Nanobody design against a Streptomyces amidase

The site on this Streptomyces amidase posed a mixed chemical problem. Its helices exposed aliphatic side chains among lysine, glutamate, glutamine and histidine residues, so a binder had to cover a greasy surface while accommodating the polar groups beside it.

Target sequence, possibly a single domain: MKENVPAPLTIADSEILAGRTISAIKTIHEHLGRSLQEAVLVYHDRCDVLRREQPDAFAVALDDH

Starting nanobody: EVQLVESGGGLVQAGGSLRLFCAASGFTVSNYLVAWLRQAPGKRREWVAMILNDGFRVYADSVKDRFTISRDNAKNTVSLQMNSLKPEDTAIYFCAAIDIDEFDDEDDEEHWGQGTQVTVSS

All structures here were modeled, and every binding effect is a prediction drawn from them, not a measurement. Numbering is sequential along each chain, with no antibody scheme, and all substitutions were in the binder.

At the start, the binder's CDR2 lay against target Leu36, Gln37, Val40, Leu41 and His44. Its CDR3 covered target Ile22, Ile25, Lys26 and Leu36, and its framework Trp47 met target Thr21, Tyr43 and His44.

Round 1. Here is what Asp54Met/Phe56Asn/Tyr59Phe/Phe103Tyr did to the starting binder: it lowered predicted affinity. Binder Phe56 had rested on target Gln37 and Leu41, and binder Phe103 on target Ile25, Lys26 and Leu36. The variant could not be placed reliably, but making both positions more polar may have weakened their packing. The start remained the working design.

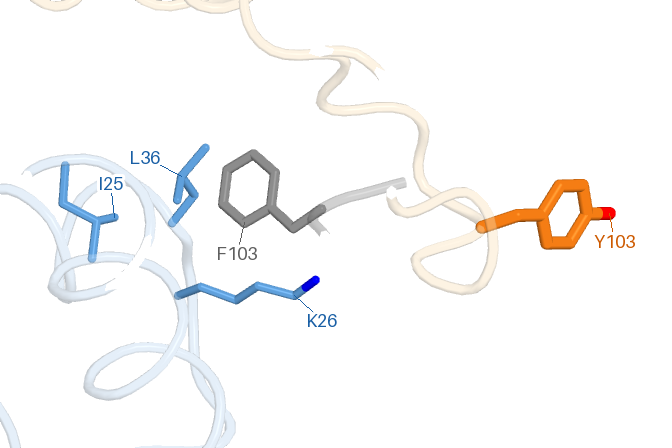
Phe103Tyr overlaid on the earlier pose, with the old side chain gray, the new one orange, and target Ile25, Lys26 and Leu36 blue. Throughout, dashed lines are the polar contacts of just the one model drawn; the description keeps to bonds found in a majority of the models.

Round 2. Evaluated Leu52Ser/Phe103Trp/Asp105Leu/Glu106Asp. Verdict: a predicted loss. In CDR2, Leu52 had covered target Leu36, Gln37 and Val40. Serine would offer less nonpolar surface there, and tryptophan might crowd the space held by binder Phe103, though no dependable pose was available to check either idea.

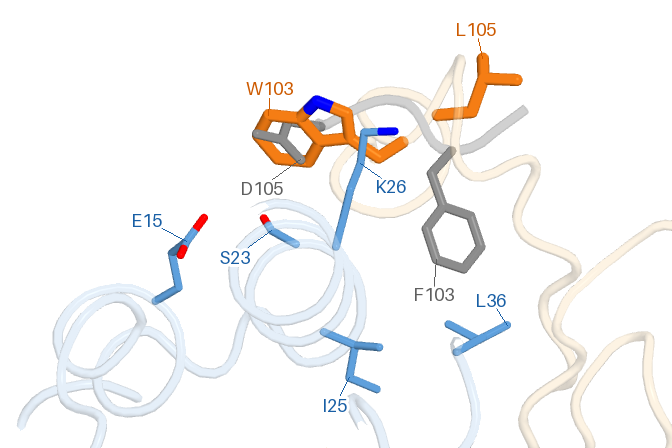
Phe103Trp and Asp105Leu with target Glu15, Ser23, Ile25, Lys26 and Leu36.

Round 3. The predicted binding outcome for Ile100Glu/Asp104Thr, compared with the working design, was a wash. In CDR3, Glu100 kept the contact with target Leu36 and added His29. The pose shifted, letting binder Glu106 hydrogen-bond to the backbone of target Thr21 and Ile22, while binder Glu46 lost its salt bridge to target Arg51. These changes may have cancelled, and neither substitution was kept.

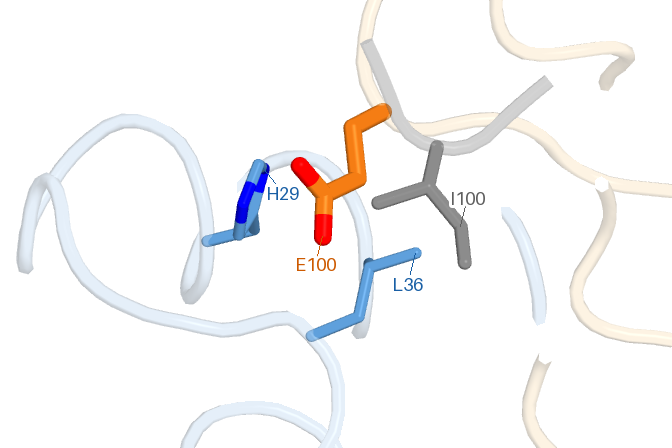
Ile100Glu beside target His29 and Leu36, with the old binder overlaid on the new pose.

Round 4. Leu52Ile/Phe56Leu/Arg57Thr/Glu106Asp left predicted affinity about unchanged. Binder Ile52 and Leu56 still met target Gln37, but no longer reached the neighboring aliphatic residues, and binder Asp106 sat near the like charge of target Glu30. New hydrogen bonds, from binder Asp54 to target Gln37 and from the CDR3 backbone to target Lys26, may have compensated. The working design stood.

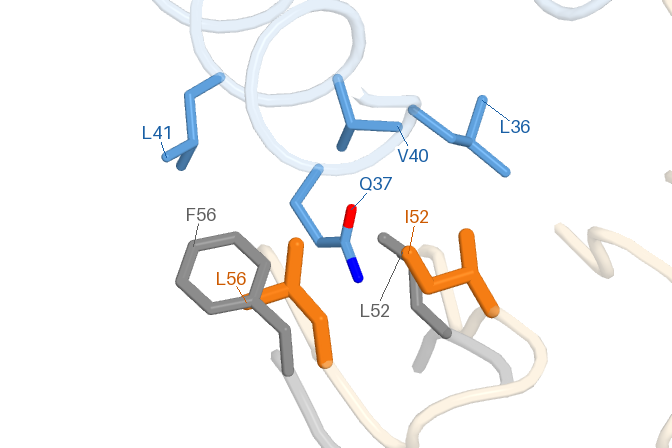
Leu52Ile and Phe56Leu with target Leu36, Gln37, Val40 and Leu41.

Round 5. Evaluated Met50Leu/Phe56Tyr/Asp105Met. Verdict: neutral in the model, and not adopted. In CDR2, Met50 had lain against target Ile25, Val40 and Tyr43. Leucine preserved its nonpolar character, as tyrosine preserved the ring at binder position 56. That may explain the tolerance, although the variant's placement was uncertain.

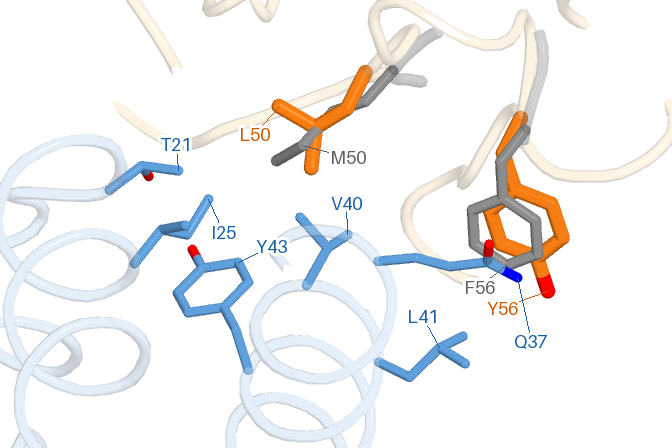
Met50Leu and Phe56Tyr with target Thr21, Ile25, Gln37, Val40, Leu41 and Tyr43.

Round 6. Against the working design, the computed outcome for Phe56Tyr/Asp105Gln/Glu106Trp/Glu110Trp was a loss. Binder Glu110 had leaned on target Ile22, while binder Glu106 had no lasting partner. Since Phe56Tyr had just appeared in a neutral variant, the bulky CDR3 tryptophans were plausible causes, but the new contacts could not be established.

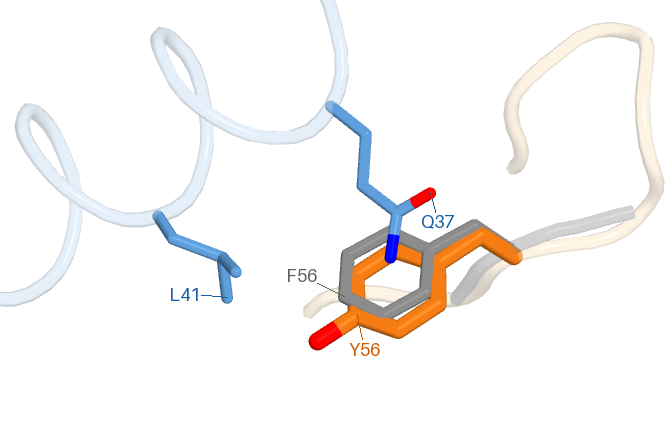
Phe56Tyr overlaid on the earlier pose, beside target Gln37 and Leu41.

Round 7. Here is what Phe56Tyr/Ile98Leu/Phe103Leu did: it kept expected affinity roughly level. Binder Ile98 had contacted target Ile22, next to the patch under binder Phe103. Both positions stayed hydrophobic, which perhaps sufficed, though no trustworthy pose emerged. The variant was set aside.

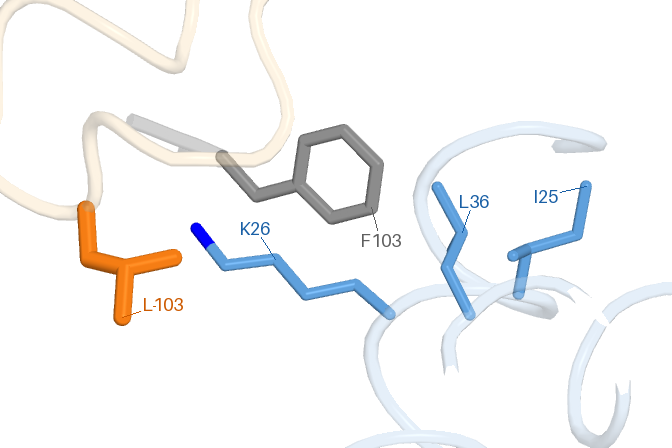
Phe103Leu overlaid on the earlier pose, beside target Ile25, Lys26 and Leu36.

Round 8. Evaluated Asp104Thr/Asp105Ser/Asp108Ser. Verdict: a predicted gain. Binder Ser108 formed a hydrogen bond to target Lys26, where the aspartate had made no stable contact. Binder Thr104 grazed target His29 and Glu30, and position 105 still only brushed target Lys26. Removing negative charge from this very acidic CDR3 may also have eased repulsion within the loop and from target Glu30. All three substitutions entered the working design.

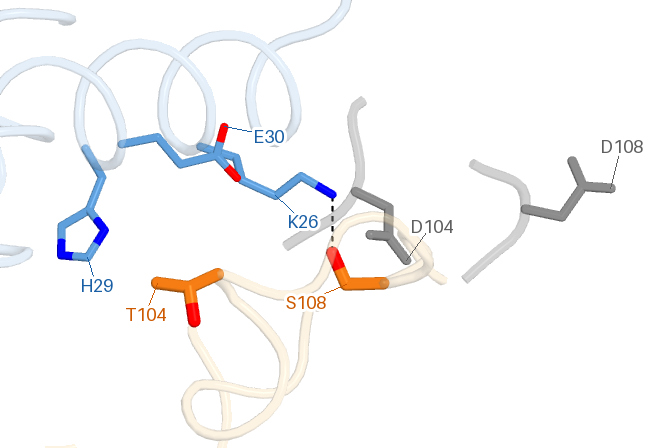
Asp104Thr and Asp108Ser near target Lys26, His29 and Glu30, with the old binder overlaid on the new pose.

Round 9. The modeled outcome for Leu52Phe/Asp54Thr/Tyr59Ala/Ile98Tyr, relative to the updated working design, was a loss. Aromatic rings replaced binder Leu52, which had rested on target Leu36, Gln37 and Val40, and binder Ile98, which had met target Ile22. Crowding was a reasonable guess, but the complex was too uncertain to show it.

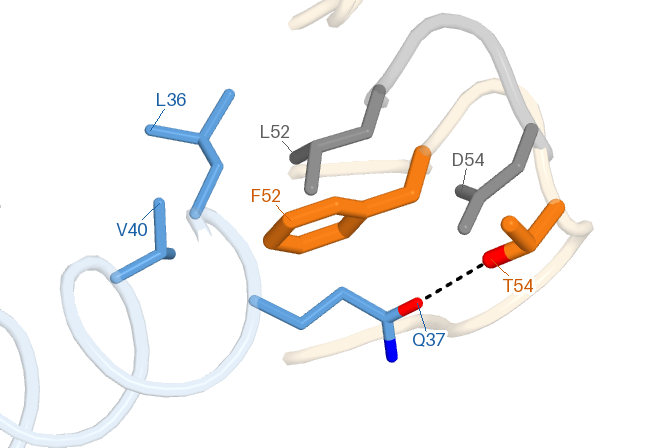
Leu52Phe and Asp54Thr with target Leu36, Gln37 and Val40.

Round 10. Ala96Trp/Ile98Val/Phe103Trp/Ser108Glu lowered predicted affinity. It removed the binder serine that bonded to target Lys26 and enlarged the ring lying on target Ile25, Lys26, His29 and Leu36. Extra bulk or the renewed negative charge could have disturbed CDR3, and no reliable pose distinguished the two.

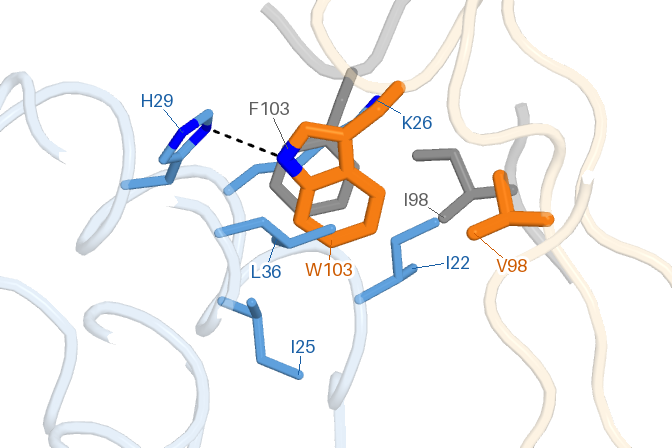
Phe103Trp and Ile98Val with target Ile22, Ile25, Lys26, His29 and Leu36.

Round 11. Evaluated Asp54Asn/Val58Lys/Ile98Ala/Ile100Glu. Verdict: a computed gain. In CDR2, Lys58 retained valine's contacts with target Val40 and His44 and also reached Leu41, plausibly through its long hydrocarbon stem. Binder Glu100 settled against target Leu36, which isoleucine by then only grazed. Binder Ala98 still met target Ile22, now joined by binder Phe103, although the backbone of binder Tyr59 lost its hydrogen bond to target His44. The set was carried forward, with individual contributions unresolved.

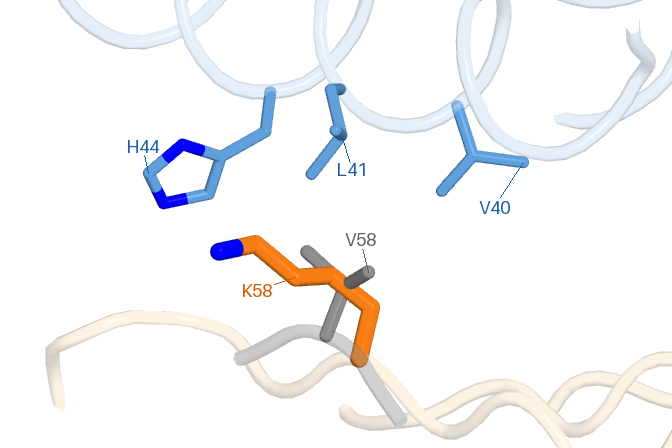
Val58Lys with target Val40, Leu41 and His44.

Round 12. The predicted binding outcome for Val29Leu/Met50Gly, compared with the working design, was a large gain. Neither new residue made steady contact with the target. However, target Ile25 and Val40, previously covered by binder Met50, now met binder Trp47, and framework Leu37 reached target Thr21. Removing the methionine side chain probably let the framework seat more closely, outweighing lost contacts that included those with target Tyr43 and between binder Asp61 and target His44. An indirect effect of Leu29 in CDR1 could not be excluded, and both substitutions were kept.

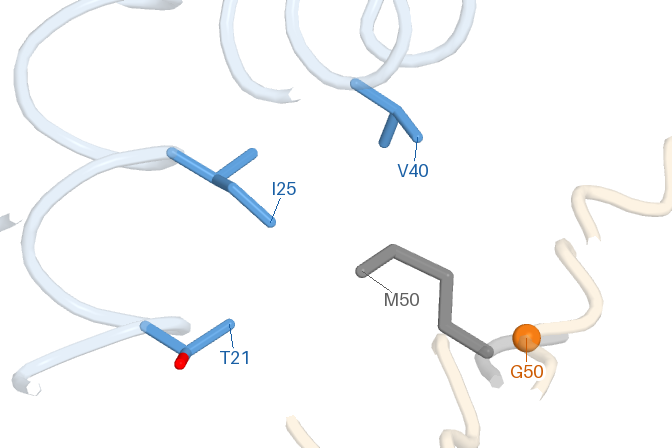
Met50Gly with target Thr21, Ile25 and Val40.

Round 13. Here is what Leu52Ser/Lys58Trp/Phe103Gln/Glu110Val did: it sharply lowered predicted affinity. Polar residues replaced binder Leu52 and Phe103, both of which had covered target Leu36, and valine could not maintain the salt bridge from binder Glu110 to target Lys26. The variant had no credible pose, but it likely removed several supports at once.

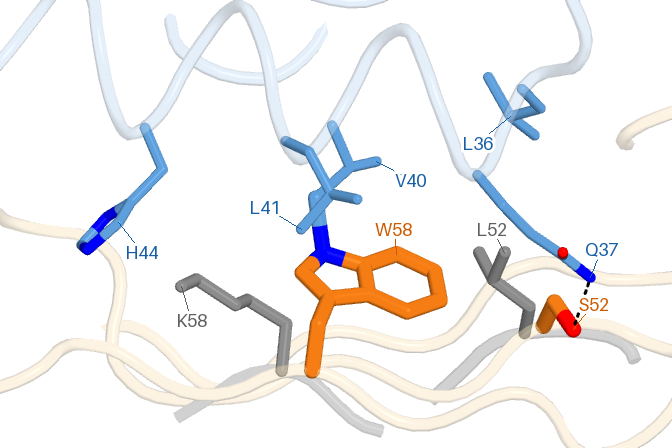
Lys58Trp and Leu52Ser with target Leu36, Gln37, Val40, Leu41 and His44.

Round 14. Evaluated Leu52Tyr/Phe103Trp/Glu109Arg. Verdict: a large predicted loss. Binder Phe103 had been nestled among target Ile22, Ile25, Lys26, His29 and Leu36, and binder Leu52 against target Leu36 and Gln37. Larger side chains may not have fitted, and arginine could have repelled target Lys26. The new arrangement remained unresolved.

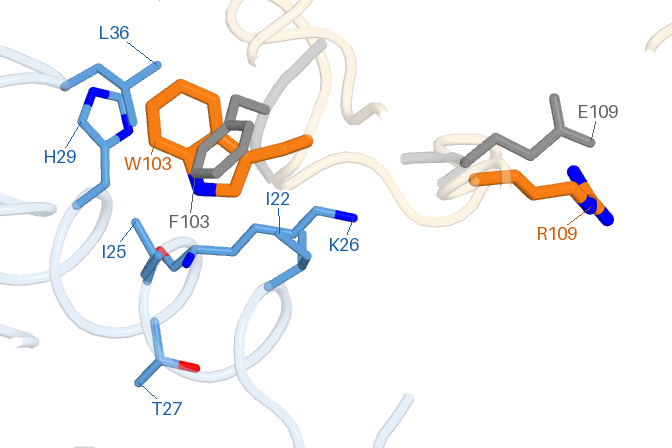
Phe103Trp and Glu109Arg overlaid on the earlier pose, with target Ile22, Ile25, Lys26, Thr27, His29 and Leu36.

Round 15. Relative to the working design, the expected outcome for Leu33Asp/Phe103Tyr/Glu109Met was a large loss. In CDR1, Leu33 had touched target Leu36, as had binder Phe103. Burying a carboxylate and a hydroxyl by that nonpolar side chain would probably cost hydration, although the model gave no firm placement.

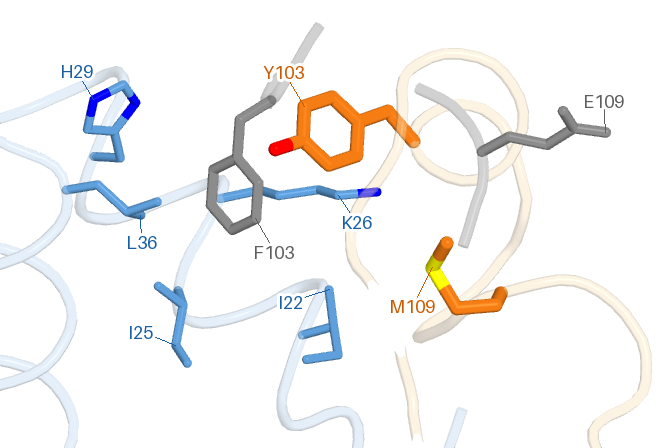
Phe103Tyr and Glu109Met overlaid on the earlier pose, with target Ile22, Ile25, Lys26, His29 and Leu36.

Round 16. Lys58Val/Thr104Asp/Ser105Asp/Glu110Asp greatly reduced predicted affinity. Binder Val58 fell short of target Leu41, and binder Asp105 lost serine's hydrogen bond to target Glu30. Binder Asp110 kept the salt bridge to target Lys26 but left Ile22. Although binder Asp104 gained a hydrogen bond to target His29, binder Leu33, Phe103 and Ser108 lost contact with target Leu36, Ile22 and Lys26, respectively. Shorter side chains and restored acidity seemed to loosen the interface, and the variant was dropped.

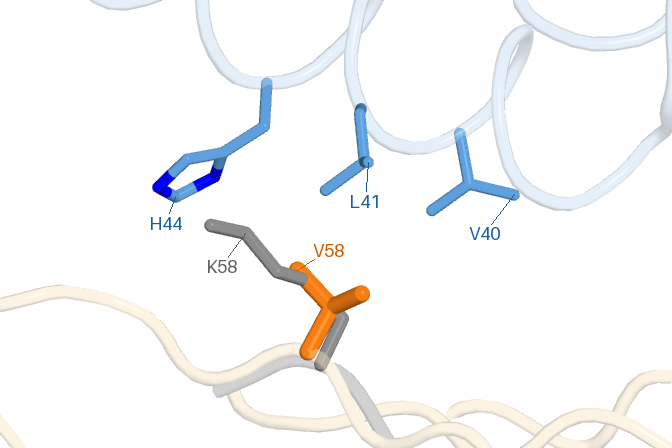
Lys58Val with target Val40, Leu41 and His44.

The best design overall came from round 12 and carried Val29Leu/Met50Gly/Asp54Asn/Val58Lys/Ile98Ala/Ile100Glu/Asp104Thr/Asp105Ser/Asp108Ser. It was predicted to bind far better than the start, with moderate confidence in the modeled interface.

Final sequence: EVQLVESGGGLVQAGGSLRLFCAASGFTLSNYLVAWLRQAPGKRREWVAGILNNGFRKYADSVKDRFTISRDNAKNTVSLQMNSLKPEDTAIYFCAAADEDEFTSEDSEEHWGQGTQVTVSS

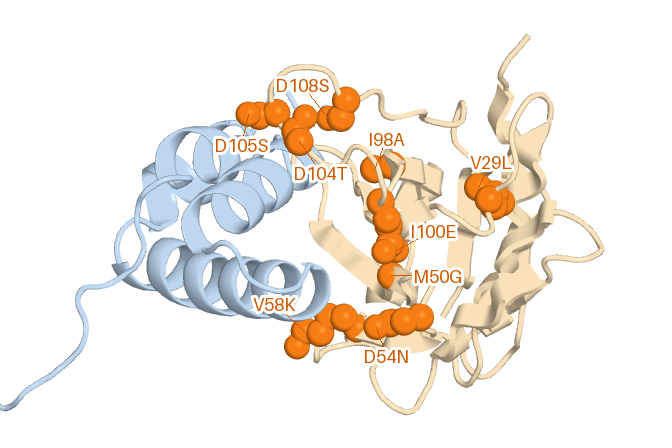
The whole final complex, with the target pale blue, the binder pale orange, and side chains that differ from the start as orange spheres.

For this target, the predictions favored close nonpolar packing without extra bulk. Binder Phe103 covered the patch around target Ile22 and Ile25, binder Leu33 and Leu52 met target Leu36, and binder Phe56 lay on target Gln37 and Leu41. Binder Trp47 spanned target Thr21, Ile25, Val40 and His44 when glycine at position 50 apparently made room. Long side chains at binder positions 58 and 110 reached target Leu41 and Ile22, respectively. At the polar edge, the favored CDR3 had small neutral hydroxyl residues at 104, 105 and 108, near target Lys26 and Glu30, and retained the Glu110 salt bridge.

The predictions disfavored variants with tyrosine, tryptophan or glutamine at binder position 103, serine or an aromatic ring at 52, aspartate at 33, or acids restored at 104, 105 or 108. Because every substitution was tested alongside others, these preferences remain inferences from combinations.